Student: An aspartate sits on a helix at this site, just before a glycine and a short loop. The target is a RAP domain-containing protein from Emiliania huxleyi, possibly just one domain of it: MQDTQVTISEFQRSVAVALAAVQHGFEEEHLEPRTGYSIDLALPSSRVAVEVDGPSHFLLPDGRGVRKPNGSTLLKRRLLAAAGWRVISVPFYEWDGFATAKERQTYLQGAVAPLLG

The starting antibody Fv is: VH: QVQLKQSGPGLVAPSQSLSITCTVSGFSLTDRGVSWVRQPPGKGLEWLGVIKIRGYTYYNSALKSRLTISKDNSKSQVFLKMNSLQSEDTARYYCASQDTFRLTMDYWGQGTSVTVSA VL: DVLMTQSPLSLPVSLGDQASISCRSSQSLLYSKGVNVLEWYLQKPGQSPKLLIYKASNRFSGVPNRFSGSGSGTDFTLKISRVEAEDLGVYYCFQTMELPLTFGGGTKLEIK

Predicted starting complex, target first:
């Protein structure tokens, strides 16, 4: 017996809520058939992947709070790109930098809108 | 267990500066921001500002010219400084941890009572 | 600025009563479908404020289910189904839609 347990983190939920304010028609936990990866928030008609990158996706900080992606994160981005996706990363430390719901909305609009048109 | 402990002066002369230290435990300042809120005696709560994981700060515009929030990650300390105190600045000053994703003020310090005597 | 107006200012109750506290914002706090960026805090006598509700209706960890939040847009309500002595204090609503972040003026829940 196998339960499929997809736990949507509080981080991913906060990004999804903000994305829904500026964009309709996205899919959470979209299984990408060529790579087998689960895309956190996908806009399949536009081939835009919004990846919600928590602390486990990065190497330790360099003292300025900027983090470098780890190897598995970089590999996922490359393989999704090879499958025709344009990948937007939302790092947890950038997401923290916004004080209000409106700032989060503005950030996602600016990141996604150029890729749709 | 998340805790925020506050220290700082209780009585301050007019036109002087206030400094309050908030020492946190149970989380890292590289993982959560810290907000500041004050409450004049018998009155409601007023949001003062917040310092974020990467050190960015946001302030209540009404106080922005007099208010500085800073931190030392290695000491787990957040600092509130306010200049040019007046009697209207008499209040209890709180620090509170901010959830990184919900933006809620989840856990609060005990507060620091500050009196600005004329 | 988003003005947050609470009513009543004081709410005398008997233990076991239902209590209902209103918060109105000067601008919509509806962020996306079904999500309002409105929080409720309780400050018990002599204590620091504590988070009760976030996103208008979600109880924070450890908050009893006799507390419920509702509302959308500009009108919000906090209900306590059966008031207990530990529920006494001042309730504040709070918005995180726009800077500066703002509290309501408070509603004091007290014994008749």

How should I read the positions and results?

Tutor: H: and L: mark the binder's heavy and light chains, each numbered sequentially; unprefixed residues, like that aspartate, Asp96, are the target's. Every structure and outcome here is a computational prediction, with no assay behind it.

Student: Does the first round, L:Ser32 to Asp, gain or lose affinity?

Tutor: It is predicted to lose affinity. In CDR-L1, serine hydrogen-bonds to the Val17 backbone. Aspartate still touches Ala20 and Ala21 but drops that bond, plausibly because it has no hydroxyl to donate.

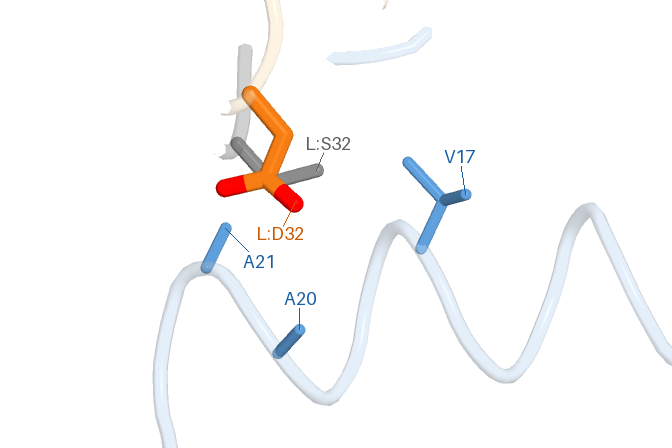
L:Ser32 to Asp near Val17, Ala20 and Ala21, with the old side chain gray, the new one orange and target residues blue. These views use one predicted model apiece and draw its polar contacts as dashes; some don't hold up in repeat predictions, and the text doesn't count them.

Student: Does H:Tyr56 to Arg improve or spoil binding?

Tutor: Predicted binding improves, making this the running best. The CDR-H2 tyrosine only grazes Gly97, while the long, flexible arginine hydrogen-bonds to its backbone. H:Tyr58 also gains a bond to Glu103, and both may help.

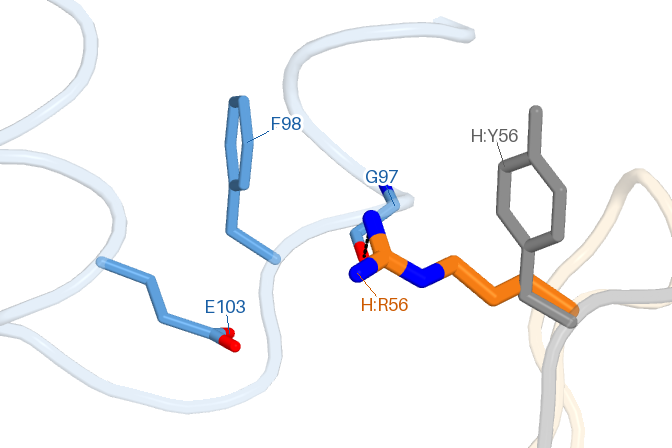
H:Tyr56 to Arg beside Gly97, Phe98 and Glu103.

Student: Are H:Lys52 to Thr, L:Ser32 to Val and L:Tyr54 to Lys together better or worse than the running best?

Tutor: Far worse in the prediction, with no reliable placement on the target. They remove the lysine paired with Asp96, the hydroxyl bonded to Val17 and a framework tyrosine brushing Glu10. Their effects cannot be separated.

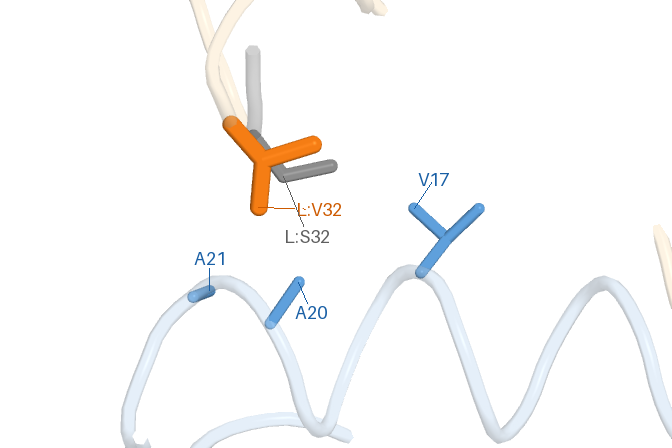
L:Ser32 to Val with Val17, Ala20 and Ala21.

Student: Tighter or looser after H:Arg56 to Asn, L:Val35 to Ile and L:Thr96 to Ser?

Tutor: Looser, as modelled. The positions keep their respective contacts with Gly97, Val17 and Ala101. H:Tyr58 lets go of Glu103, which may matter, but no single replacement can be blamed.

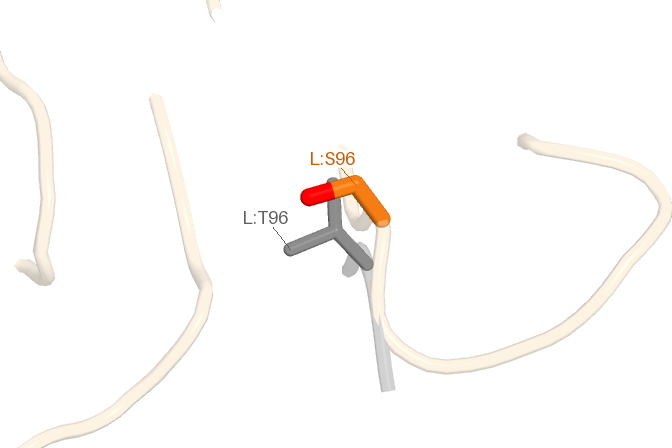
L:Thr96 to Ser, with no target residue close enough to draw.

Student: Does H:Lys52 to Tyr make the binder less sticky?

Tutor: Yes, much less, by prediction. Lysine lies along Asp96 and Gly97, forming a salt bridge and a hydrogen bond with Asp96. Tyrosine touches Asp96, Phe98 and Ala99 but makes neither link, so a ring seems a poor substitute.

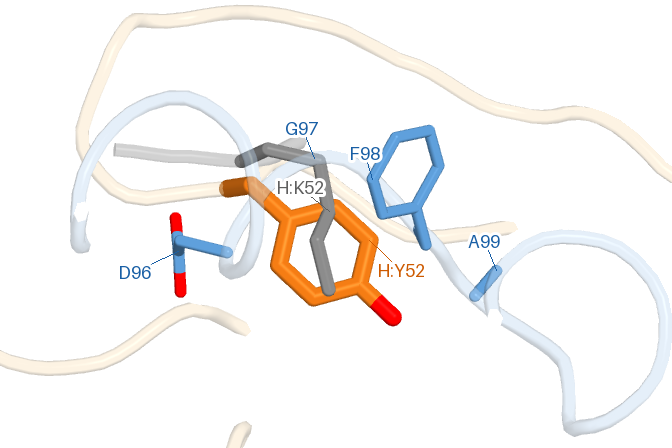
H:Lys52 to Tyr among Asp96, Gly97, Phe98 and Ala99.

Student: What happens to affinity with H:Arg56 to Phe, H:Tyr58 to Phe and L:Gln27 to Pro?

Tutor: It is expected to fall. The phenylalanine side chains cannot hydrogen-bond, so the links to Gly97 and Glu103 disappear, and proline gives up a faint touch on Lys102. The lost bonds are a possible cause, though none is tested alone.

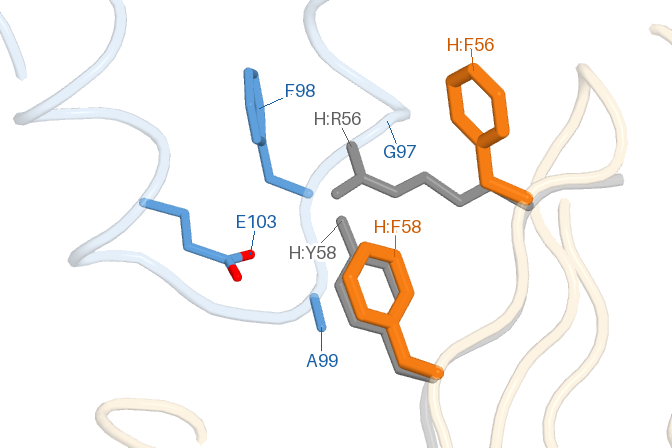
H:Tyr58 to Phe and H:Arg56 to Phe around Gly97, Phe98, Ala99 and Glu103.

Student: Do H:Ile53 to Phe, L:Leu99 to Phe and L:Leu101 to Tyr help or spoil binding?

Tutor: They spoil predicted binding badly. H:Phe53 keeps isoleucine's contacts with Phe92, Tyr93 and Asp96, and both new CDR-L3 rings engage Ala99. H:Lys52 slips off Gly97, so crowding is conceivable, but the contacts identify no culprit.

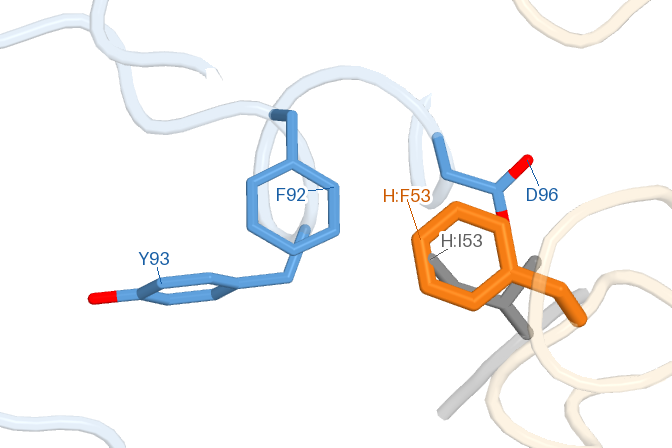
H:Ile53 to Phe against Phe92, Tyr93 and Asp96.

Student: Is H:Ile53 to Tyr alone better or worse?

Tutor: Far worse, as computed. Tyrosine adds hydrogen bonds to the Phe92 and Tyr93 backbones, but the binder's own backbone bond to Asp96 goes. Both rings tried here appear in poor designs, suggesting limited room against this helix.

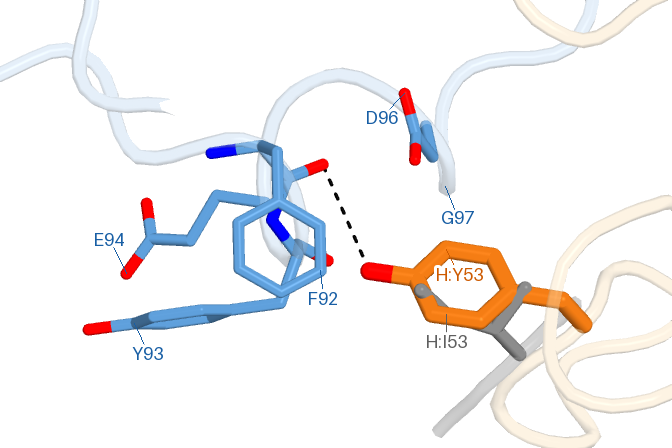
H:Ile53 to Tyr with Phe92, Tyr93, Glu94, Asp96 and Gly97.

Student: Tighter or looser with H:Lys52 to Asp?

Tutor: Predicted binding is far looser, and no trustworthy pose emerges. A short, negative side chain replaces the partner of Asp96, so repulsion is a reasonable guess.

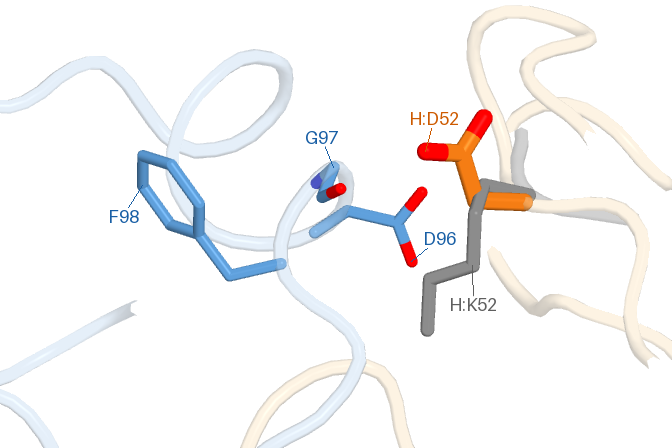
H:Lys52 to Asp, laid onto the earlier design's pose, near Asp96, Gly97 and Phe98.

Student: Is the binder less sticky after H:Gln98 to Glu?

Tutor: No, modelled stickiness is about equal. The CDR-H3 glutamine has no lasting contact. Glutamate brings a like charge near Asp96, and the H:Lys52 salt bridge goes, but H:Thr100 gains a hydrogen bond to Asp96, perhaps compensating.

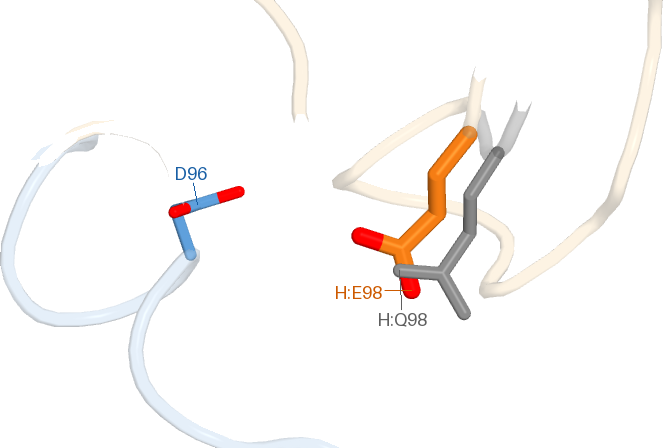
H:Gln98 to Glu near Asp96.

Student: Does L:Leu99 to Phe by itself gain or lose affinity?

Tutor: Neither; predicted affinity holds. The ring keeps leucine's contact with Thr100 and adds Ala99 and Glu103, to no evident benefit. That points the earlier triple's loss toward its other replacements, or their combination.

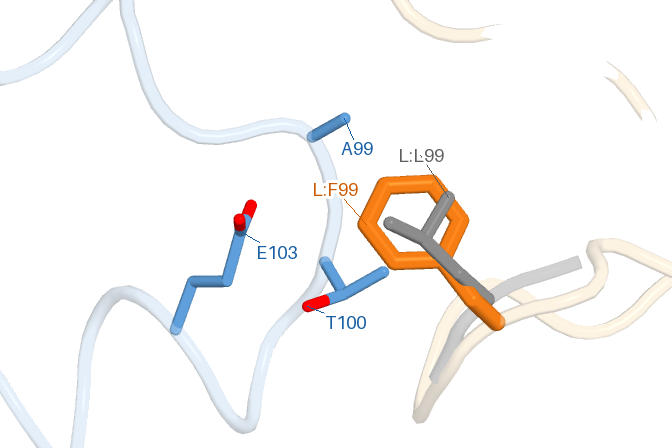
L:Leu99 to Phe beside Ala99, Thr100 and Glu103.

Student: Does H:Lys52 to Ser improve or spoil binding?

Tutor: It greatly spoils it in the model. Serine hydrogen-bonds to Asp96 but lacks the charge and no longer reaches Gly97. Since the H:Gln98 replacement loses the salt bridge harmlessly, lysine's length and shape probably matter too.

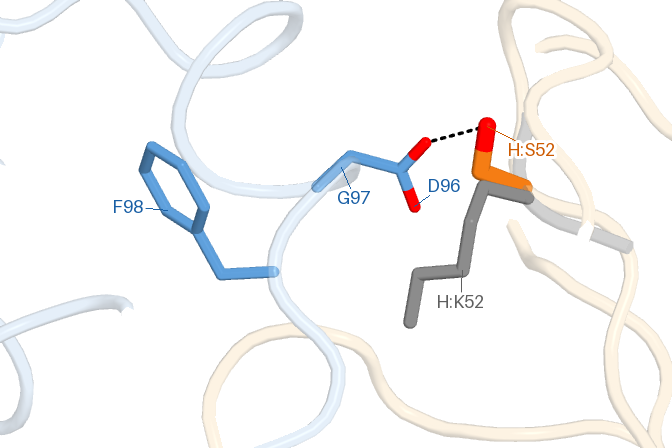
H:Lys52 to Ser with Asp96, Gly97 and Phe98.

Student: How does H:Phe101 to Leu compare with the running best?

Tutor: About the same, by prediction. This CDR-H3 residue still rests on Glu10 and Phe11, trades Phe92 for Val6, and keeps its backbone bond to Arg104. A nonpolar side chain apparently suffices without a ring.

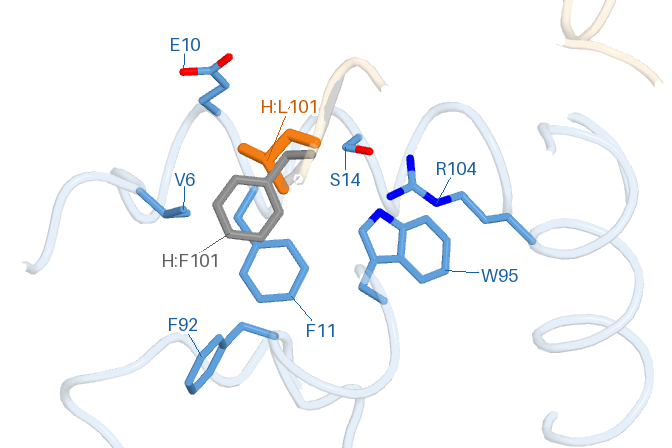
H:Phe101 to Leu amid Val6, Glu10, Phe11, Ser14, Phe92, Trp95 and Arg104.

Student: Tighter or looser after L:Tyr31 to Val?

Tutor: Tighter, as computed, and it becomes the running best. The CDR-L1 tyrosine spans Val17, Ala18, Ala21, Ala101 and Gln105, hydrogen-bonding to the last two backbones. Valine touches only Val17, while L:Lys33 meets Ala20. The contacts don't explain the gain; a smaller residue may seat more easily.

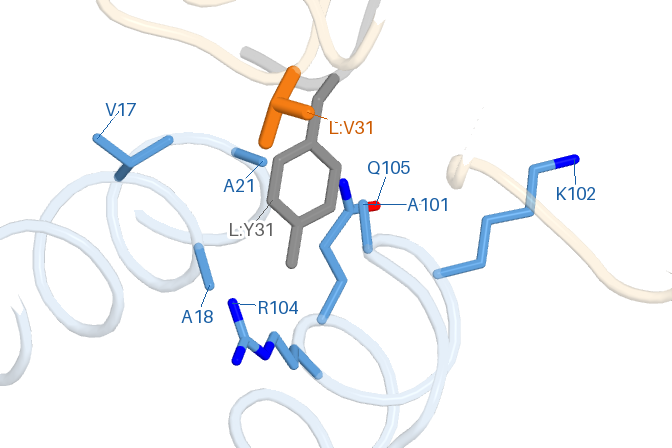
L:Tyr31 to Val near Val17, Ala18, Ala21, Ala101, Lys102, Arg104 and Gln105.

Student: Is the binder less sticky with H:Ile53 to Ala, H:Arg54 to Met and H:Tyr58 to Ser?

Tutor: No, it is predicted to be stickier, and all three carry forward. Alanine keeps the backbone bond to Asp96. Methionine gives up arginine's salt bridge with Glu94, but lies against Phe92, Tyr93 and Asp96 and adds another backbone bond to Asp96. Serine sheds tyrosine's bonds to Gly97 and Glu103, so those are dispensable here. Methionine plausibly suits the aromatic patch, but the credit belongs to the set.

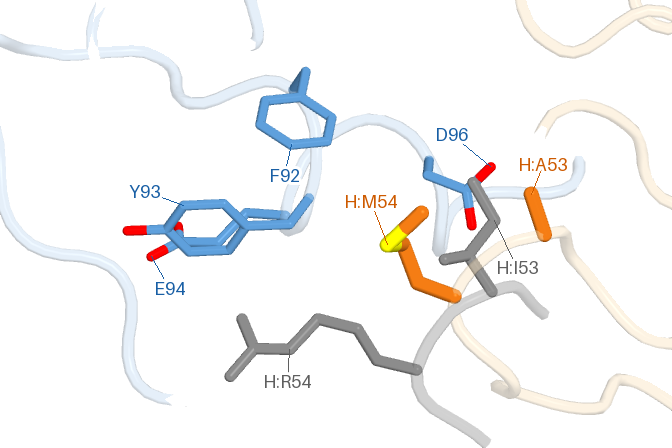
H:Arg54 to Met and H:Ile53 to Ala beside Phe92, Tyr93, Glu94 and Asp96.

Student: Does H:Leu103 to Phe gain or lose affinity?

Tutor: Expected affinity stays about level. Both CDR-H3 side chains sit against Thr100 and Arg104; the ring also reaches Ala99, which seems to add little.

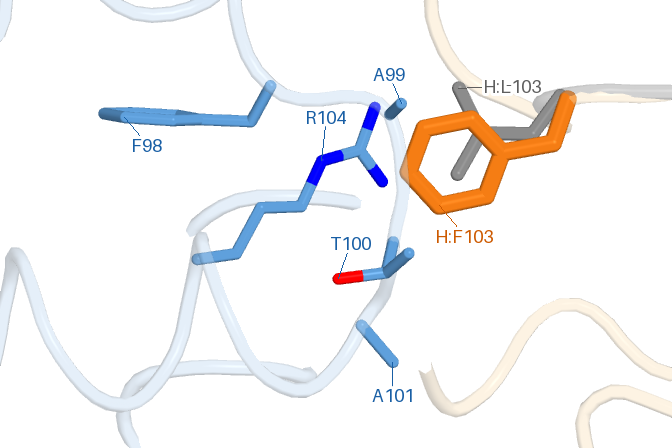
H:Leu103 to Phe with Phe98, Ala99, Thr100, Ala101 and Arg104.

Student: Does H:Phe101 to Trp improve or spoil binding?

Tutor: Neither, in the prediction. Tryptophan keeps Glu10, Phe11, Trp95 and the backbone bond to Arg104, and adds Phe92. This spot appears tolerant of size.

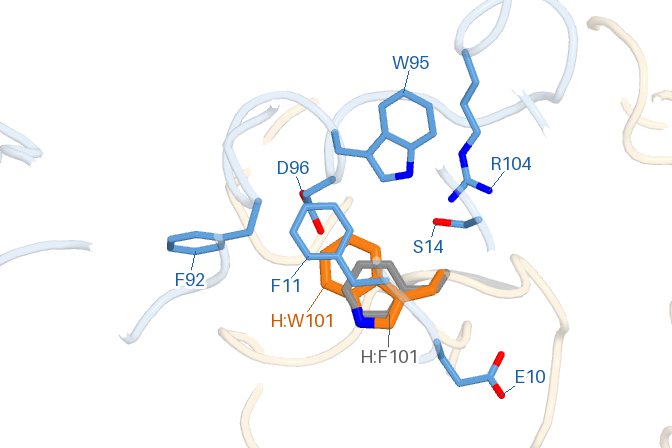
H:Phe101 to Trp among Glu10, Phe11, Ser14, Phe92, Trp95, Asp96 and Arg104.

Student: Which design is best overall?

Tutor: The one carrying H:Ala53, H:Met54, H:Arg56, H:Ser58 and L:Val31, predicted to bind far better than the start, with a confidently modelled interface. Its sequence is: VH: QVQLKQSGPGLVAPSQSLSITCTVSGFSLTDRGVSWVRQPPGKGLEWLGVIKAMGRTSYNSALKSRLTISKDNSKSQVFLKMNSLQSEDTARYYCASQDTFRLTMDYWGQGTSVTVSA VL: DVLMTQSPLSLPVSLGDQASISCRSSQSLLVSKGVNVLEWYLQKPGQSPKLLIYKASNRFSGVPNRFSGSGSGTDFTLKISRVEAEDLGVYYCFQTMELPLTFGGGTKLEIK

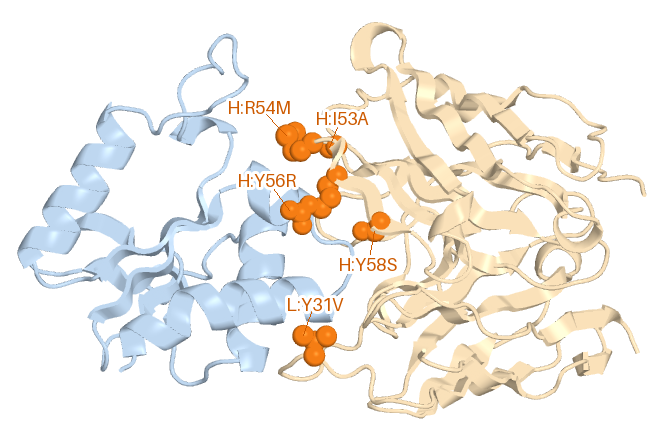
The whole final complex, target pale blue and binder pale orange, with side chains that differ from the start as orange spheres.

Student: So what does this target want from a binder?

Tutor: The predictions favor CDR-H2 gathered around Asp96 and Gly97: lysine at H:52, arginine at H:56, and, as a set, small residues at H:53 and H:58 with methionine at H:54 against Phe92 and Tyr93.

Along Val17, they favor compact valine at L:31 and serine's hydroxyl at L:32. Nonpolar residues of varied size serve at H:101 by Phe11, and at H:103 and L:99 by Thr100. Backbone bonds to Ala101, Lys102 and Arg104, with salt bridges from H:Arg102 to Glu10 and L:Glu98 to Lys102, complete the modelled interface.

They disfavor replacing H:Lys52, a ring at H:53, and aspartate at L:32. Extra contacts alone are no reason to expect tighter binding.